# Tuning a nanobody against a Breznakia XRE family regulator

The target was an XRE family transcriptional regulator from Breznakia, or possibly one domain of it.

Target sequence: MKKYTKHHKTTELESILKHSSQDNLKDIVDQLEEITFIEYFELLLVKYKAKKSDVIANTLLDRTYAYQILQGKKLGGKDKIIQFSLGIHCTLDECNKLLQLTNNGKLYAKHKRDAVLIHAIEKKLNVFETNNLLYDYDMDLLE

Starting nanobody sequence: QVQLQESGGGLVQAGGSLRLSCAASGNSISGKIVGWYRQAPGKEREFVAAISSGGRTLYADSVKGRFTISRDNAKNTVYLQMNSLKPEDTAVYYCASEGLDYWGQGTQVTVSS

Structure prediction before any mutation:
């Protein structure tokens, strides 16, 4: 039995899907396992030995609203997810996975503001430092 | 208050296998995320693997494909199956539950070449 979601990178799965027959597609779809935003974020908390409360305290978000996002009670927009990513100091790939799991677009290096955000994530800047950088480039701040 | 006890370490030849156990007492871990970490002499403690309450897993790149984390909620225990062991895997291995800031004594794994 194959475990497509657990055992394949996204690009590998895309290649398999491109070459699938209709008969094989049902087997692939039936075996896909989907991680949720909440599950993935909680695994990252363990990876980074972080408390949810500390990550939230590292953002500019209202505390109640931030907890609601991390509990699945509210859907977080792109800038909110970026703030959680900066607050936990995760990698760019982890930030982009969090963005995908919340139906937001990945950070794209050819978009000017996204380029600044990619740099901030890679340099492990906090939200305050990131906003200083955005301000220096006359860009919208994280809120 | 949950308390975690690591076991299953030992001396093994390169290419060998070991299975570590993280047994919990005091409270159930069935709703908790559990992680394995390791610390080699002179190095900082590093993440190895984690398992969510729903059975989703995350692995460090250095162990992916060789190590498997699993849980048995009926036994209140999390396991780390370590295959294809390398001398670089030599370390004290620790388990921890989500949000906890304590560490147990760990279990020593030594991989000889």
């Amino acid at each position: 039995m194959k475990k497509y979601t657990k055992h394949h990178k996204t690009t590998e799965l895309e290649s398999i899907l491109k070459h699938s027959s209709q008969d094989n597609l049902k087997d692939i779809v039936d075996q896909l396992e989907e991680i949720t935003f909440i599950e993935y974020f909680e695994l990252l908390l363990v990876k980074y030995k972080a408390k949810k409360s500390d990550v939230i305290a590292n953002t500019l978000l209202d505390r109640t609203y931030a907890y609601q996002i991390l509990q699945g009670k509210k859907l977080g927009g792109k800038d909110k997810i970026i703030q959680f990513s900066l607050g936990i100091h995760c990698t760019l790939d982890e930030c982009n996975k969090l963005l995908q799991l919340t139906n937001n677009g990945k950070l794209y290096a050819k978009h000017k503001r996204d380029a600044v955000l990619i740099h901030a994530i890679e340099k492990k800047l906090n939200v305050f430092e990131t906003n200083n950088l955005l301000y220096d480039y006359d860009m919208d701040l994280l809120e | 208050q949950v308390q975690l006890q690591e076991s299953g370490g030992g001396l093994v030849q390169a290419g060998g296998s070991l299975r570590l156990s993280c047994a919990a007492s005091g409270n159930s871990i069935s709703g908790k995320i559990v992680g394995w970490y390791r610390q080699a002499p002179g190095k900082e403690r590093e993440f190895v693997a984690a398992i969510s309450s729903g059975g989703r897993t995350l692995y460090a790149d250095s162990v992916k494909g060789r190590f498997t984390i699993s849980r048995d909620n009926a036994k209140n225990t999390v396991y780390l199956q370590m295959n294809s062991l390398k001398p670089e895997d030599t370390a004290v291995y620790y388990c921890a539950s989500e949000g906890l800031d304590y560490w147990g004594q760990g279990t020593q794994v030594t991989v000889s070449s």

None of these nanobodies was made or assayed, so every structure and binding effect below is a prediction.

## CDR2 and the target helix

The first design made Gly54Asn in the nanobody's CDR2 (numbering is sequential along each chain). The glycine had only grazed target Glu39. For this variant, predicted binding improved. Asn54 hydrogen-bonded to Glu39, which probably outweighed the loss of packing between binder Ser52 and target Leu43. This became the current lead.

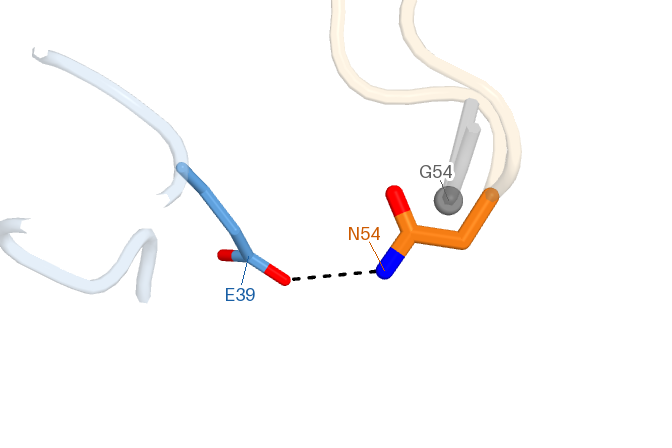
Gly54Asn beside target Glu39, with the old residue in gray, the new one in orange and the target in blue. The close-ups each come from a single predicted structure, whose polar contacts are dashed; the text counts only contacts that most of the models share.

Next came Leu58Phe, at a CDR2 leucine that rested against target Leu43 and Lys47. Where this substitution was made, computed affinity fell sharply, and it was dropped. No reliable bound arrangement emerged, so there were no new contacts to read. A rigid aromatic ring may simply have been too bulky against the helix.

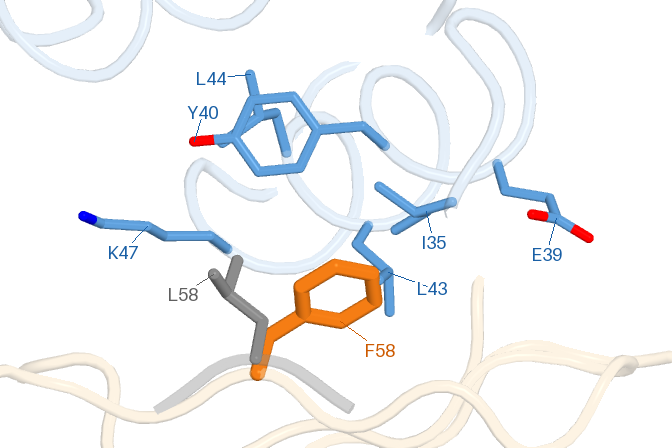
Leu58Phe laid onto the earlier design's pose, with target residues including Tyr40, Leu43, Leu44 and Lys47.

Leu58Met replaced the same leucine over target Leu43 and Lys47. The modelled interaction was disfavoured relative to the current lead, so leucine stayed. Methionine kept both partners and also reached target Tyr40 and Leu44, so lost contacts could not explain the result. Perhaps its flexible chain cost more to immobilize, or fitted less snugly than branched leucine.

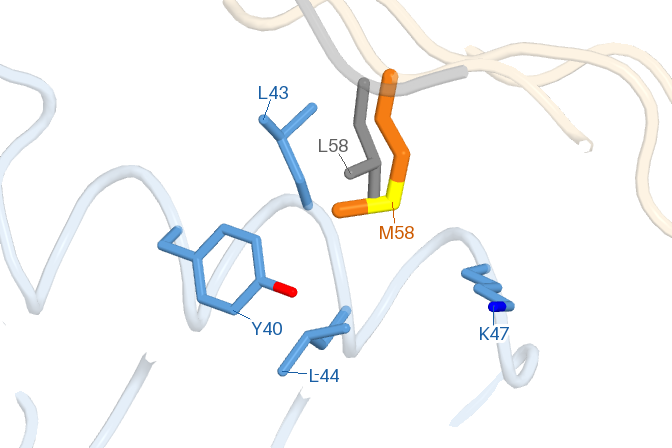
Leu58Met with target Tyr40, Leu43, Leu44 and Lys47.

## The three CDRs and their charged neighbours

Ile33Ala/Arg56Tyr/Glu98Ser changed one residue in each CDR. Binder Ile33 had lain against target Glu42 and Val46, and binder Glu98 had just brushed Val46. Arg56 had formed salt bridges with target Glu33 and Glu39, hydrogen-bonded to the Glu34 backbone and leaned on Ile35 and Glu39. The combination was predicted to be affinity-enhancing and became the current lead.

Ala33 retained only the Glu42 contact, and Ser98 hydrogen-bonded to that same glutamate. Tyr56 spread across target Lys6, Glu34, Ile35 and Glu39, with hydrogen bonds to the backbone of Glu34 and Ile35. Elsewhere, binder Tyr37 and Ser52 gained packing against target Val46 and Leu43 respectively, and the Asn54 backbone bonded to Lys6. A broad ring with a polar tip plausibly suited these target loops, but this design could not assign credit to any one substitution.

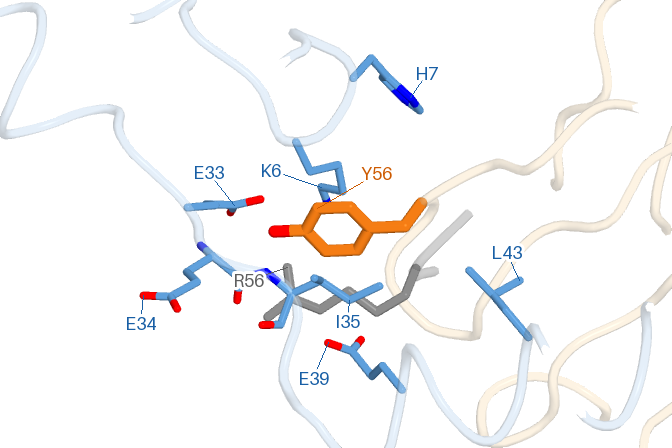
Arg56Tyr among target residues including Lys6, Glu33, Glu34, Ile35 and Glu39.

Asp101Trp replaced a CDR3 aspartate that formed a salt bridge with target Lys51. In the model, the variant engaged the target about as strongly as the current lead did, and it was not kept. The tryptophan lay along target Lys49, Ala50 and Lys51, so added packing seemed to offset the missing charge pair.

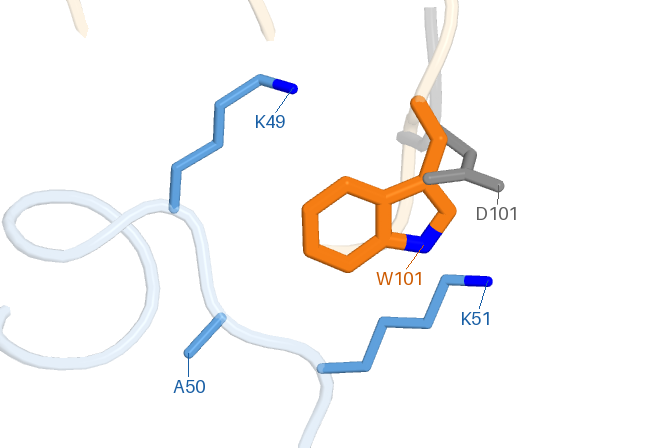
Asp101Trp with target Lys49, Ala50 and Lys51.

Lys32Arg altered a CDR1 residue with no lasting target contact. Expected binding was on par with the current lead's, and lysine stayed. Arginine found no steady partner either, which likely explained the tie, although binder Tyr37 lost its packing against target Lys49.

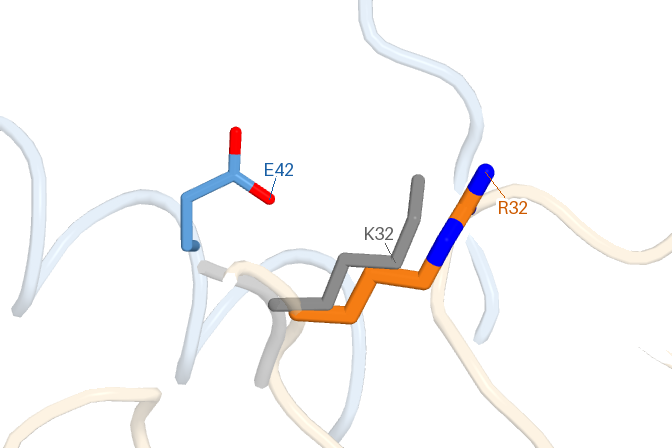
Lys32Arg shown with target Glu42.

The next design was Tyr56Asn/Ser98Glu/Leu100Gly. Tyr56 had covered the target patch around Ile35, Ser98 had bonded to target Glu42, and Leu100 had made a backbone hydrogen bond to target Lys49. Predicted binding persisted essentially unchanged, and the current lead stood.

Asn56 touched Ile35 and hydrogen-bonded to Glu39, Glu98 put a negative charge near Glu42, and Gly100 kept the backbone bond. Binder Ser53 gained a hydrogen bond to Glu42, while Asn54 lost its bond to target Lys6. The new polar contacts may have balanced the losses.

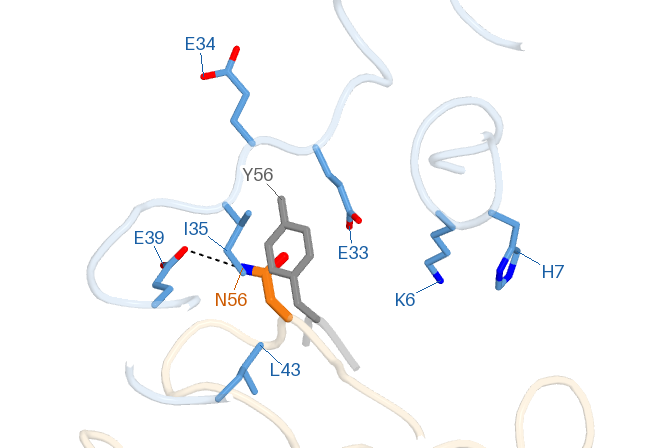
Tyr56Asn, from Tyr56Asn/Ser98Glu/Leu100Gly, with target residues including Lys6, Glu34, Ile35 and Glu39.

Gly31Asn/Tyr56Asn/Asp101Glu replaced that tyrosine again, along with a CDR1 glycine lacking steady contacts and the aspartate paired with target Lys51. With these substitutions, modelled affinity was roughly preserved, and none was carried forward.

Asn31 found no stable partner, and Glu101 kept the salt bridge. Asn56 hydrogen-bonded to target Lys6 and Glu39 while touching Lys6 and Ile35. Binder Tyr37 lost its packing against Lys49, and Asn54 its backbone bond to Lys6. Again, a small polar residue seemed able to stand in for Tyr56, although it was never tried alone.

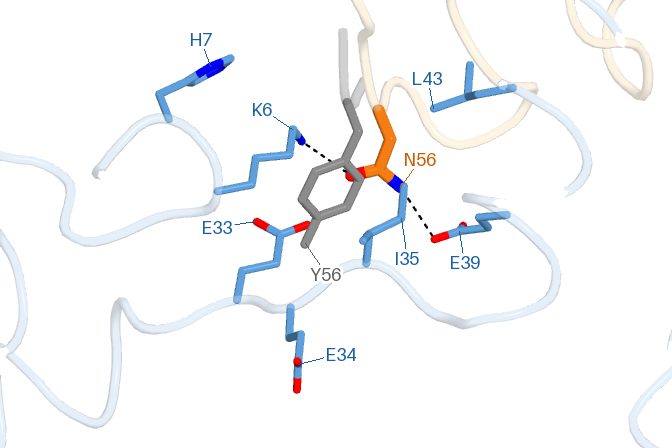
Tyr56Asn, from Gly31Asn/Tyr56Asn/Asp101Glu, with target residues including Lys6, Ile35 and Glu39.

Ser98Glu on its own reverted the serine that hydrogen-bonded to target Glu42. The computed interaction was largely unaffected, and serine stayed. Glu98 touched Glu42 despite their like charges, and target Lys49 packed against binder Ala96 instead of Tyr37. This suggested that the earlier three-part gain owed more to Ile33Ala, Arg56Tyr or both than to Glu98Ser.

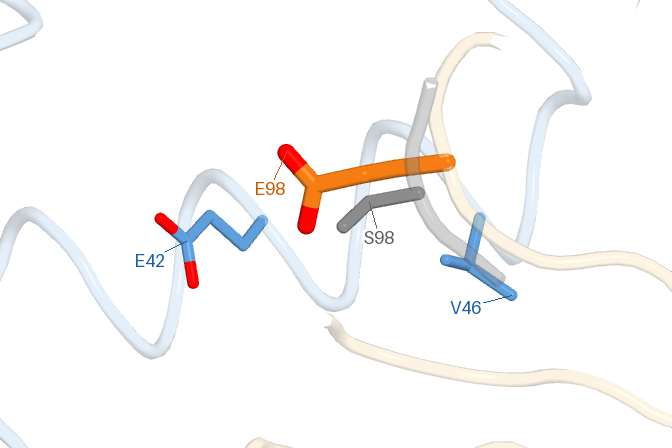
Ser98Glu with target Glu42 and Val46.

## Around target Glu39 and along the helix to Lys49

Ser53Lys changed a CDR2 serine that only skimmed target Glu39. It came out as affinity-enhancing in the prediction and became the current lead. The lysine also made only marginal contact with Glu39, so direct contacts did not explain the gain. Longer-range attraction to this glutamate-rich surface was one possibility.

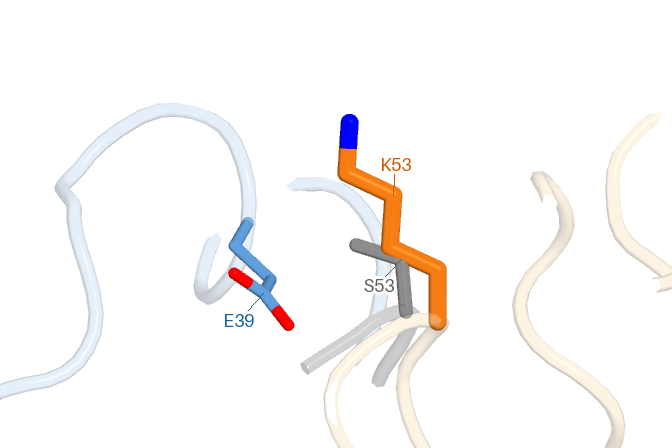
Ser53Lys beside target Glu39.

Ser52Trp replaced the neighbouring serine, which hydrogen-bonded to target Glu39 and nestled against Glu39 and Leu43. The variant was predicted to engage the target far less strongly than the current lead did, and was discarded. It could not be placed on the target with confidence. Tryptophan probably overfilled a tight space, besides removing the serine hydroxyl.

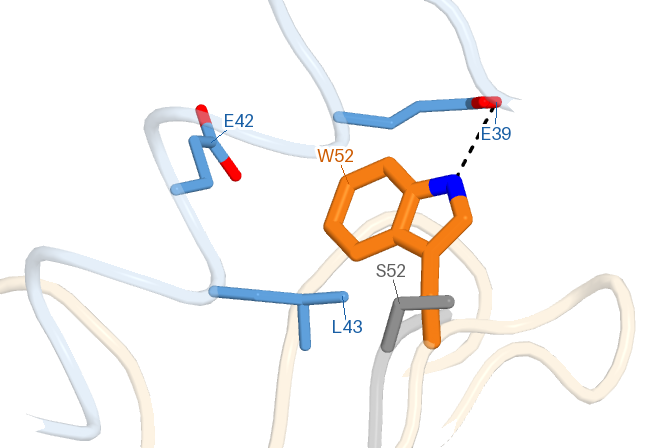
Ser52Trp with target Glu39, Glu42 and Leu43.

Leu100Ala shortened the CDR3 residue whose backbone bonded to target Lys49. Expected binding was level with the current lead's, so leucine remained. The bond survived, and binder Tyr56 picked up a hydrogen bond to target Glu33. As with glycine earlier, the main chain appeared to do the work here.

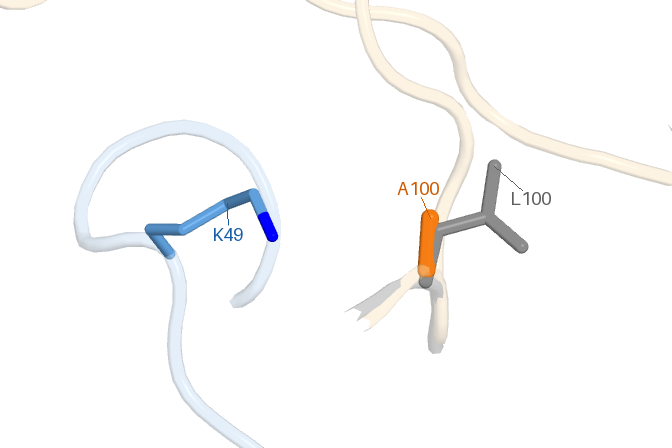
Leu100Ala beside target Lys49.

Gly35Leu/Ala50Met/Gly55Asp changed three small binder residues. Gly35 in CDR1 had lightly touched target Val46, Ala50 in CDR2 had packed against it, and Gly55 had grazed target Lys6 and Glu39. For this variant, predicted binding deteriorated greatly, and it was set aside. No dependable complex emerged. Crowding at Val46 or repulsion between Asp55 and Glu39 could have been responsible, but the substitutions were not separated.

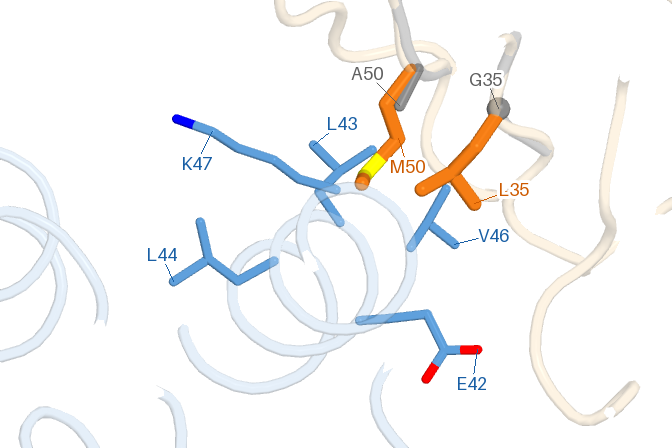
Ala50Met and Gly35Leu laid onto the earlier design's pose, with target Glu42, Leu43, Leu44, Val46 and Lys47.

## The target's Ile35 loop and the base of CDR3

Tyr56Leu replaced the ring that lay against target Lys6, Glu34, Ile35 and Glu39 and bonded to the Ile35 backbone. Where this substitution was made, computed affinity slipped, so tyrosine stayed. Leucine touched only target Ile35 and Leu43, and binder Asn54 lost both its side-chain and backbone hydrogen bonds to Glu39. Since asparagine had been tolerated in combinations, hydrogen bonding probably mattered more at position 56 than size did.

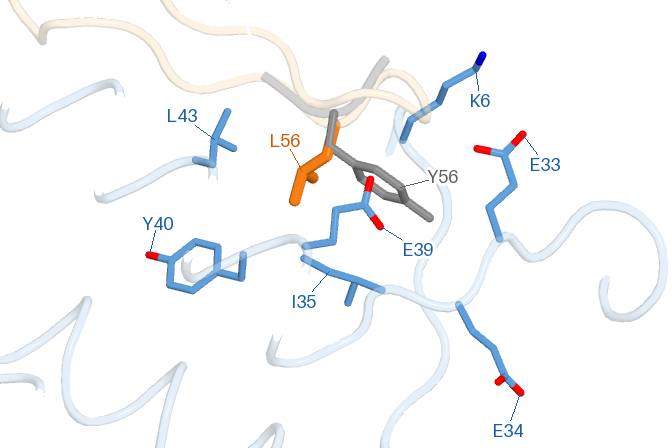
Tyr56Leu with target residues including Lys6, Glu34, Ile35, Glu39 and Leu43.

Tyr102Phe removed the hydroxyl from a CDR3 residue that had no persistent target contact. The modelled interaction was essentially unaffected, and the substitution was not kept. Phenylalanine made no steady contact either, as expected for a position outside the interface.

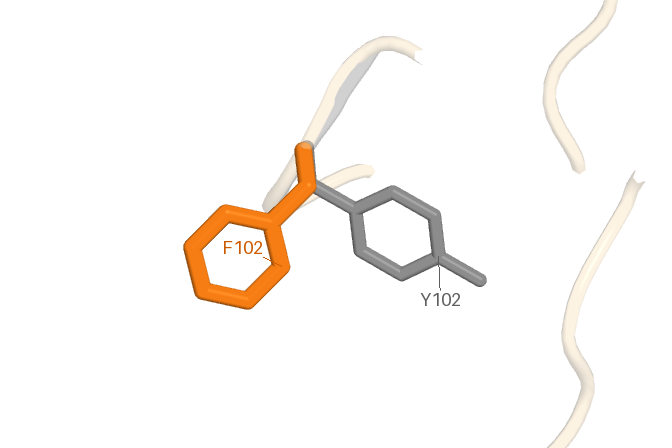
Tyr102Phe, with no target residue close enough to be drawn.

## The whole interface

The best design carried Ile33Ala/Ser53Lys/Gly54Asn/Arg56Tyr/Glu98Ser. Its predicted binding was far better than the starting nanobody's, and its interface was modelled with confidence.

Final sequence: QVQLQESGGGLVQAGGSLRLSCAASGNSISGKAVGWYRQAPGKEREFVAAISKNGYTLYADSVKGRFTISRDNAKNTVYLQMNSLKPEDTAVYYCASSGLDYWGQGTQVTVSS

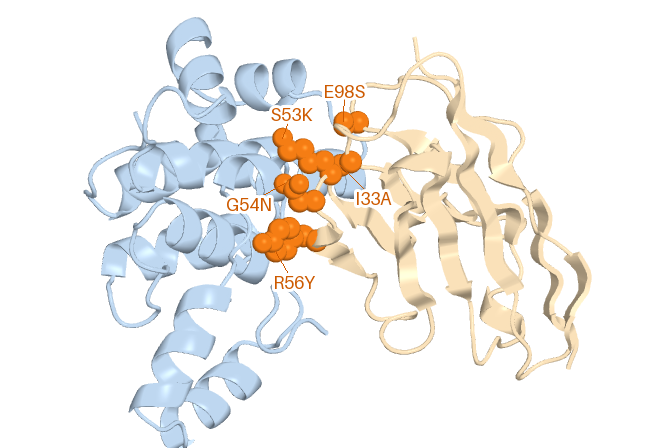
The final complex, with the target in pale blue, the binder in pale orange and side chains that differ from the start as orange spheres.

The predictions favoured a CDR2 that surrounded target Glu39 with polar groups: a small serine at binder position 52, lysine at 53 and a hydrogen-bonding asparagine at 54. At 56 they favoured a side chain able both to pack and to hydrogen-bond, such as tyrosine.

Along the target helix, binder Leu58 covered Leu43 and Lys47, binder Ala50 and Tyr37 met Val46, and binder Phe47 met Lys47. Beyond it, binder Tyr37, Trp103 and the backbone of residue 100 held target Lys49, while Asp101 paired with Lys51. Those framework aromatics were never varied, and binder positions 32, 98, 100, 101 and 102 accepted the substitutions tried with no clear predicted gain.

The predictions argued against bulk at binder position 52, phenylalanine or methionine at 58, purely hydrophobic leucine at 56, and the combination of larger residues at 35 and 50 with an acid at 55.